# Fitting a nanobody to a LysR substrate-binding domain

A protein surface that mixes acidic, basic and aromatic side chains is an awkward thing to bind. Its charged groups are comfortable in water, and a partner that attracts one may repel its neighbor. Our target, a LysR substrate-binding domain-containing protein from Pseudomonadota, poses this problem to a 120-residue nanobody.

Target sequence: MSVILHKLERTVLKTRAQQEKQAVSIICTQAVAHHWLFPRIVKFNQKYPDIMVRVISNNGINELSCNESDFGILYGNGNWPSLDHAPLFPEIVYPICKYNFEIKKPQTLKNIAALPLIQLDSRKWDCIDWRDWFWHFNIDYITPQNALTFNEVTLSFNAAIEGLGVCLGWDFMVKSALEKKLIERFGQFEFNTKKFDYLVHTKNKPLSKTAIIFREWLLNSI

Starting nanobody: QGQLVESGGGLVQPGGSLRLSCADAGDTFDRRSMAWYRQAPGKERELVARIKSSGLELYADFVKGRFTISRDNAKSTLYLQMNSLKPEDTAMYYCAREEYTDHGRIILYWGQGTRVTVSA

Here is the predicted structure of the unmutated complex.
């Protein structure tokens, strides 16, 4: 468990009995919570120490899941009849590797496809894999028989940080690591799916004063 | 074979439109990628469009802007709206249910196909 996650867990337990009236809840996937939301919650808690943020992680979230929390973060195109929405970040996917990775960056997609790319086993979440990514560029990629494979995006990301190879990175997830020079982009190609993650809440459900503070803070931090 | 039944094909003039449907009687329709493929006479089947369980739509370069893939999970039905049809679009169109394995993505089921003919 990361130091940030451990700190958040302890803060929630400590304040639960005393400050439950000043709480806001948000549901999202594990990857969004870990890579995007938690760093922002740490900063929010520093500015608003009396407001407790309850994070609910659910990788199978949908429009109906968001009715039981103040907010949700949903991936899509904003077309949810029962929800109001505001865009948070776009889905942009590109190859990443360790900073100062020793393999010379190739100029062509064909040369990228020939590398020992770290694969993502997307059986549970049907996320973009290398076949989808290359097909966007009209390249029919064949998954190697004995490729290094992980079943979670976070594991693949950590493997790239450790220099095990080149994997797909989602911009929202990798942005901080790029800025800190833990990783770098491998090549200049990217796939912008034109989809976003959105902050959502149930239409016509009044937001508490606490929820409004959180929403405005979160939207200003993007 | 299998649980996929296509409909909506037919003869159409260039510039016309067709909407293909694919009824999937299987369970877990909403948890899988679905795709449309086509096969012209004497050619291999080629991927036309894929829709992932997330709703993400992917298109072959040759049909971008003219075709729209969609799914109705309540009806377990996959659609392909085909606009601005060209003679080159003449083919048998198949829906497919995809599955992920240790060896990558495979086609779990094919439909029987529906014929689209575009001619003056």
């Amino acid at each position: 468990m990361s130091v940030i996650l451990h700190k958040l867990e302890r803060t929630v337990l400590k304040t639960r009995a005393q400050q439950e009236k000043q709480a806001v809840s948000i549901i999202c996937t594990q990857a969004v919570a870990h890579h995007w939301l938690f760093p922002r919650i740490v900063k929010f808690n520093q500015k608003y120490p009396d407001i407790m943020v309850r994070v609910i992680s659910n990788n199978g979230i949908n429009e109906l899941s968001c009715n039981e929390s103040d907010f949700g973060i949903l991936y899509g195109n904003g077309n949810w009849p029962s929800l109001d929405h505001a865009p948070l970040f776009p889905e942009i996917v590109y190859p990443i590797c360790k900073y100062n990775f020793e393999i010379k960056k190739p100029q062509t997609l064909k040369n990228i496809a020939a590398l020992p790319l770290i694969q993502l086993d997307s059986r549970k979440w049907d996320c973009i894999d290398w076949r989808d990514w290359f097909w966007h560029f009209n390249i029919d990629y064949i998954t190697p028989q004995n490729a290094l494979t992980f079943n979670e995006v976070t594991l693949s990301f950590n493997a790239a940080i450790e220099g095990l190879g080149v994997c797909l990175g989602w911009d929202f997830m990798v942005k901080s690591a790029l800025e800190k020079k833990l990783i770098e982009r491998f090549g200049q190609f990217e796939f912008n799916t034109k989809k976003f993650d959105y902050l959502v809440h149930t239409k016509n459900k009044p937001l508490s004063k606490t929820a409004i503070i959180f929403r405005e803070w979160l939207l200003n931090s993007i | 074979q299998g649980q996929l039944v296509e409909s909506g094909g037919g003869l159409v003039q260039p510039g016309g439109s067709l909407r293909l449907s694919c009824a999937d009687a299987g369970d877990t329709f909403d948890r899988r990628s679905m795709a449309w493929y086509r096969q012209a006479p004497g050619k291999e089947r080629e991927l036309v469009a894929r829709i992932k369980s997330s709703g993400l739509e992917l298109y072959a370069d040759f049909v971008k802007g003219r075709f729209t893939i969609s799914r109705d999970n309540a009806k377990s039905t996959l659609y392909l709206q085909m606009n601005s049809l060209k003679p080159e679009d003449t083919a048998m169109y198949y829906c497919a249910r995809e599955e992920y394995t240790d060896h990558g993505r495979i086609i779990l089921y094919w439909g029987q196909g529906t014929r689209v003919t575009v001619s003056a």

All structures and outcomes here are computed predictions, untested by experiment. Each candidate edits the best design so far, the incumbent. Numbering runs sequentially along each chain and follows no antibody scheme.

## The binding loops

Problem: The starting nanobody has no reliable placement on the target, so its S33, in the CDR1 loop, has no assignable partner. Where does S33→D stand against it?

Solution: Behind, in predicted binding. The candidate is also unplaced, so contacts cannot explain why.

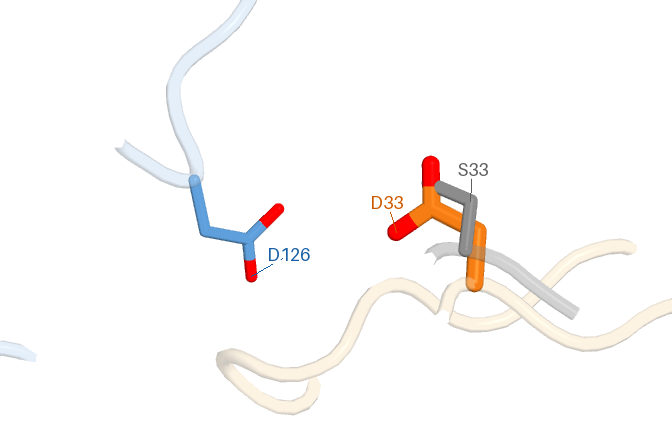
Binder edit S33→D near target D126, with the old side chain gray, the new one orange and target residues blue. In every panel, a dashed line is a polar contact in that particular model; a bond that most other predictions lack is treated as absent in the text.

Problem: Would S53→A, at a CDR2 serine with no established contacts, strengthen the grip?

Solution: No, the modelled grip weakens. The docking remains uncertain, and the edit is dropped.

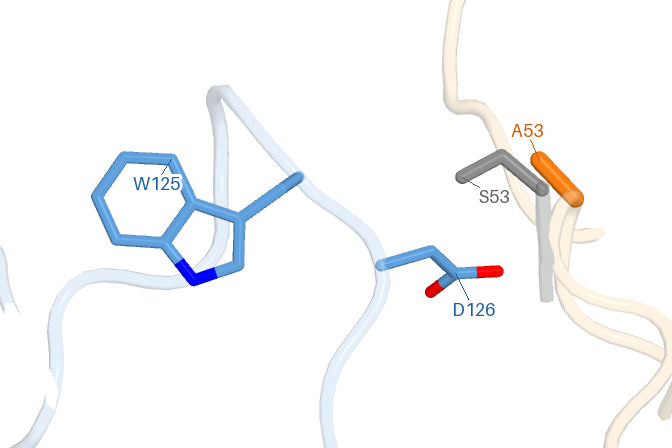
S53→A with target W125 and D126.

Problem: Is K52→R, which exchanges one positive side chain for another in the unplaced CDR2, a gain in affinity?

Solution: No, predicted affinity falls, again without a trustworthy structure to interpret.

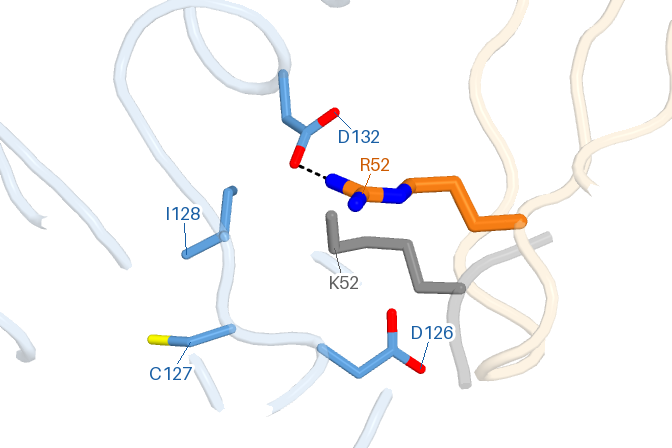
K52→R with target D126, C127, I128 and D132.

Problem: L58→K + R105→Y alters CDR2 and CDR3 residues whose partners are unknown. Does this candidate bind more poorly?

Solution: Yes, it is predicted to. No clear binding mode emerges, and the starting design remains the incumbent.

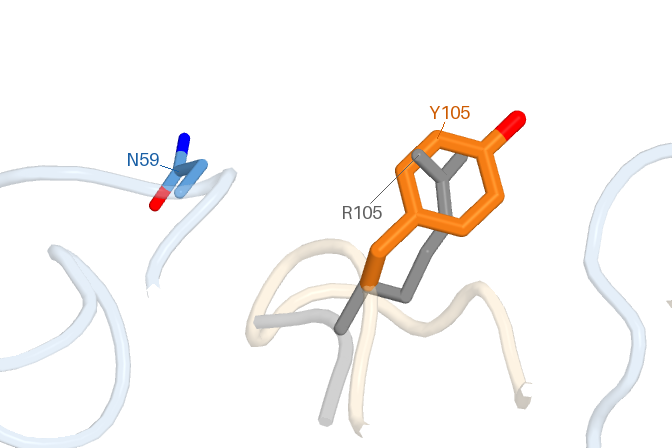
R105→Y near target N59, with the old binder laid onto the new pose.

Problem: Neither S54 nor G104 of the binder has a defined contact. Where does S54→N + G104→L stand?

Solution: Far ahead in predicted binding, and both edits are kept. The nanobody now docks convincingly, with N54 against target Y75 and L104 against target D121 and T149. Leucine adds nonpolar surface and is less flexible than glycine, which may help, but neither edit can be credited alone.

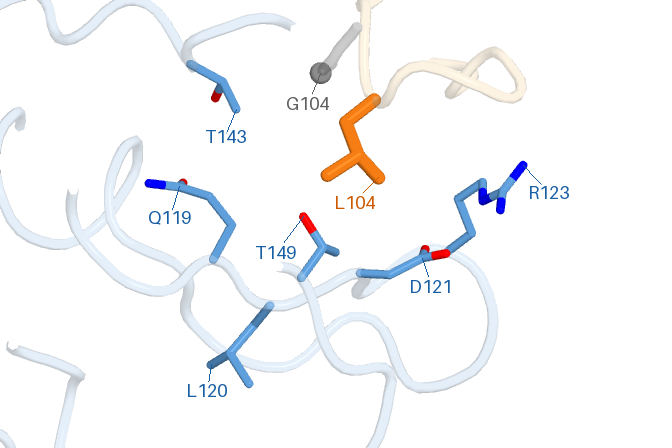
G104→L with target Q119, L120, D121, R123, T143 and T149.

## Along CDR3

Problem: Binder Y100 hydrogen-bonds to target S122 and D129 and rests on R123. Would Y100→R tighten the grip?

Solution: Yes, modelled binding strengthens, and the edit is kept. R100 still rests on target R123 and forms a salt bridge with D129, while binder L104 gains contact with target Q119. The charge pair seems to outweigh the lost S122 bond and the closeness of the target's positive R131.

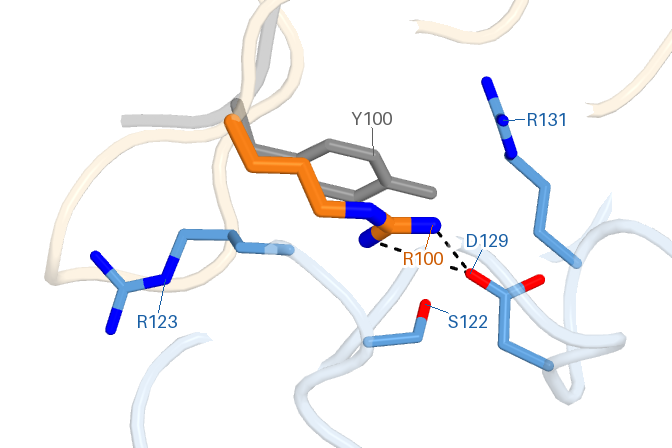
Y100→R with target S122, R123, D129 and R131.

Problem: Binder H103 and R105 make no lasting contact with the target. Does H103→N + R105→Q raise affinity?

Solution: Yes, predicted affinity improves, and both carry forward. Q105 hydrogen-bonds to the backbone of target T143 and lies against Q145, which N103 only grazes. Binder L104 loses its contact with T143. A neutral amide plausibly suits this polar loop, though the two edits are not separated.

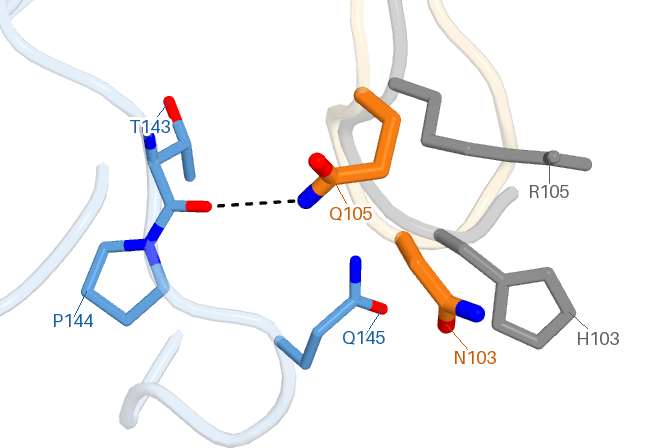
H103→N + R105→Q with target T143, P144 and Q145.

## Around the target's D126 loop

Problem: Binder K52 packs against and forms salt bridges with target D126 and D132, close to positive R131. Binder I106 leans on that arginine. Does K52→R + I106→E bind more poorly?

Solution: Yes, far more poorly in the prediction. R52 holds target D132 and hydrogen-bonds to S122 and the C127 backbone, but loses D126, as does the backbone of binder S33. E106 gains a salt bridge with target R131, and binder N54 reaches D126. Disturbed pairing around D126 may cost more than these gains repay, though either edit could be responsible.

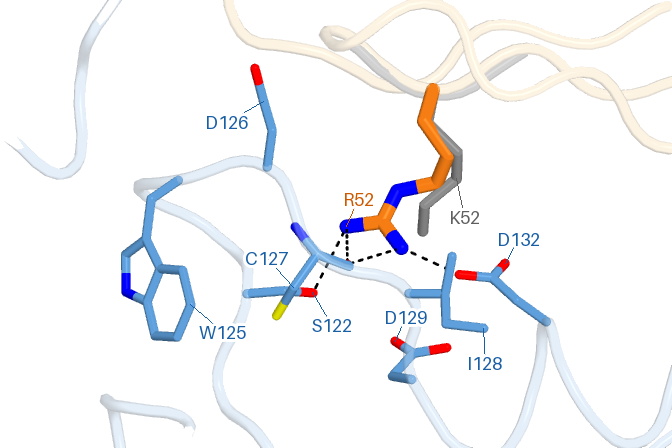
K52→R with target S122, D126, C127, D132 and their neighbors.

Problem: Binder S33 hydrogen-bonds to target D126 through backbone and side chain, while binder Y59 merely brushes target W135. Where does S33→I + Y59→L stand?

Solution: Far behind in computed binding. L59 still only brushes W135, but I33 hardly meets D126, which also loses its salt bridge with binder K52 and its packing with S53. New bonds from binder K52 and N54 to the target backbone do not rescue it. Isoleucine's lack of a hydroxyl for the aspartate is a likely cause.

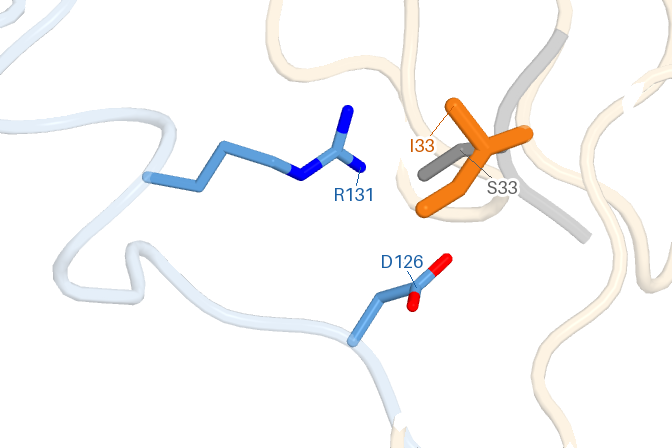
S33→I with target D126 and R131.

Problem: Binder S53 now sits against target D126, hydrogen-bonding through its backbone and its hydroxyl. Would S53→A strengthen this incumbent's grip?

Solution: Yes, the predicted grip improves, and alanine stays. A53 retains the backbone bond and the packing, while binder L104 slips off target T149. The contacts do not explain the gain, but the hydroxyl appears dispensable. The same edit hurts the starting design, so its value depends on context.

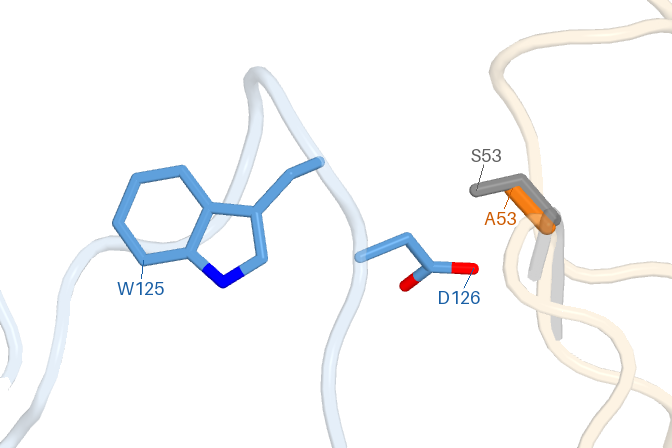
S53→A with target W125 and D126.

Problem: Binder S33 still bonds to target D126, and binder L104 lies on target D121 and R123. Is S33→Y + L104→W a gain in affinity?

Solution: No, predicted affinity drops steeply. Y33 hydrogen-bonds to target D126 and the S122 backbone, but its own backbone bond is gone. W104 spreads over target Q119, D121, T143 and T149, leaving R123. In CDR2, K52 and N54 gain hydrogen bonds, while A53 and N54 lose their packing on target D126 and Y75, respectively. The bulky rings may push the loops out of register.

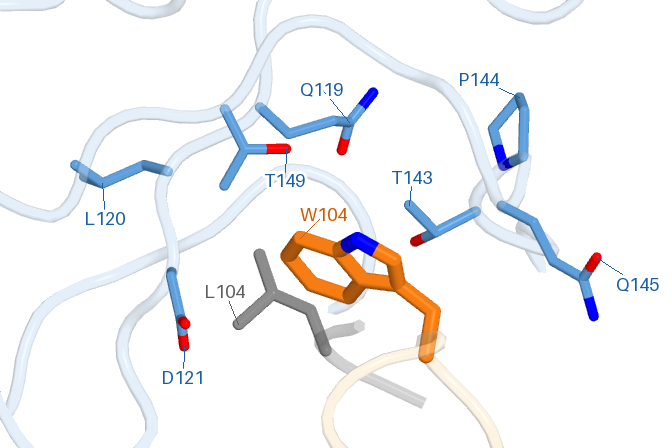
L104→W with target Q119, D121, T143, T149 and their neighbors.

## The target's charges from R123 to D132

Problem: Binder R50 pairs with target D132, and binder R100 pairs with target D129 while resting on R123. Both sit near the target's positive R131. Does R50→S + R100→I bind more poorly?

Solution: Yes, predicted binding is much worse, and the nanobody no longer docks reliably. Any relief from repulsion apparently fails to cover the lost salt bridges.

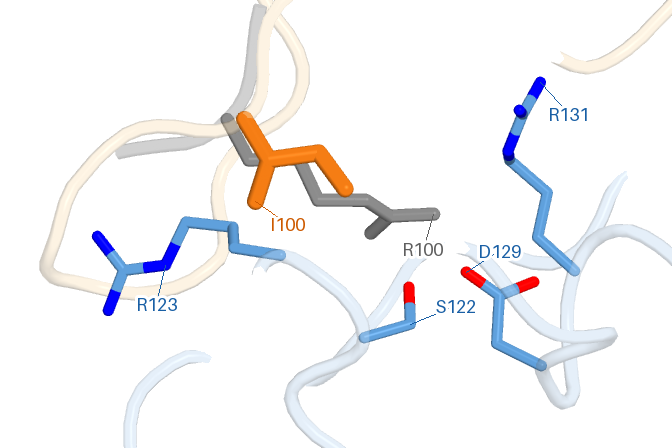
R100→I with target S122, R123, D129 and R131.

Problem: Binder D102 forms a salt bridge with target R123, as R50 does with target D132. Where does R50→Q + D102→F stand?

Solution: Far behind in predicted binding, with no dependable placement. Neither replacement is charged, so lost pairing is a plausible cause, but the blame cannot be divided.

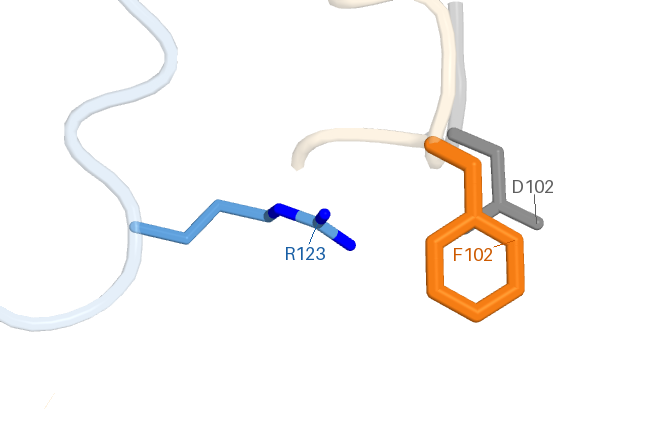
D102→F with target R123.

Problem: Binder R31 only skims target R123, and R50 still pairs with target D132. Would R31→K + R50→L strengthen the grip?

Solution: No, modelled binding stays roughly level, and the incumbent remains. K31 skims R123 too, and L50 lightly touches target R131, D132 and W135. The R50 salt bridge thus looks replaceable. That casts suspicion on R100→I and D102→F in the preceding candidates, although leucine may compensate in ways serine and glutamine cannot.

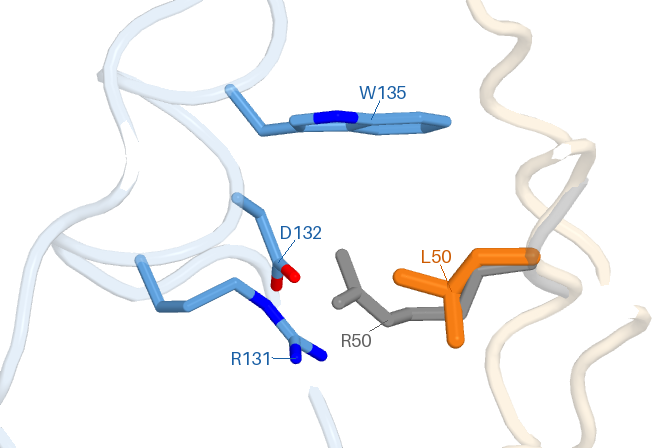
R50→L with target R131, D132 and W135.

## The whole interface

The best design carries S53→A + S54→N + Y100→R + H103→N + G104→L + R105→Q. It has a confidently modelled interface and is predicted to bind far better than the start.

Final nanobody: QGQLVESGGGLVQPGGSLRLSCADAGDTFDRRSMAWYRQAPGKERELVARIKANGLELYADFVKGRFTISRDNAKSTLYLQMNSLKPEDTAMYYCAREERTDNLQIILYWGQGTRVTVSA

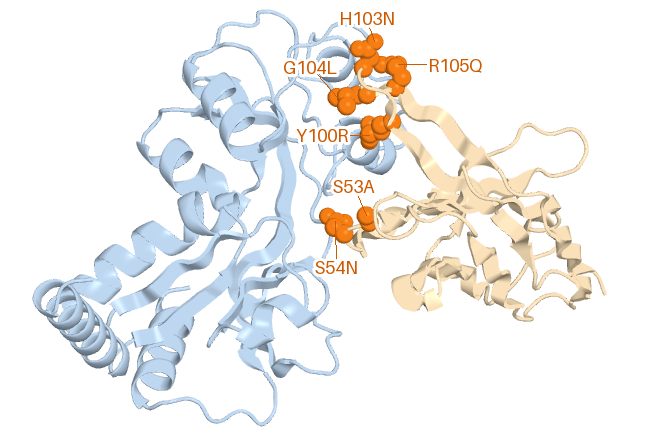
The final complex, with the target pale blue, the binder pale orange and side chains that differ from the start as orange spheres.

The predictions favor a binder that surrounds target D126 with a small hydrogen-bonding residue at 33, lysine at 52 and alanine at 53. They also favor matched charges, with binder K52 reaching target D132, E98 facing R131, R100 facing D129 and D102 facing R123.

Around those pairs, the preferred design places leucine at 104 against target D121 and R123, and neutral amides at 54 and 105 beside target Y75 and T143. Binder L47, L58 and A60 cover target W135, and L56 meets target I128, though no candidate isolates these nonpolar contacts.

Binder position 50 appears to have some latitude. On the evidence of paired edits, the changes to avoid are bulky residues at 33, hydrophobic replacements for the charges at 100 and 102, and edits that gain new contacts by disturbing the hold of S33 and K52 on target D126.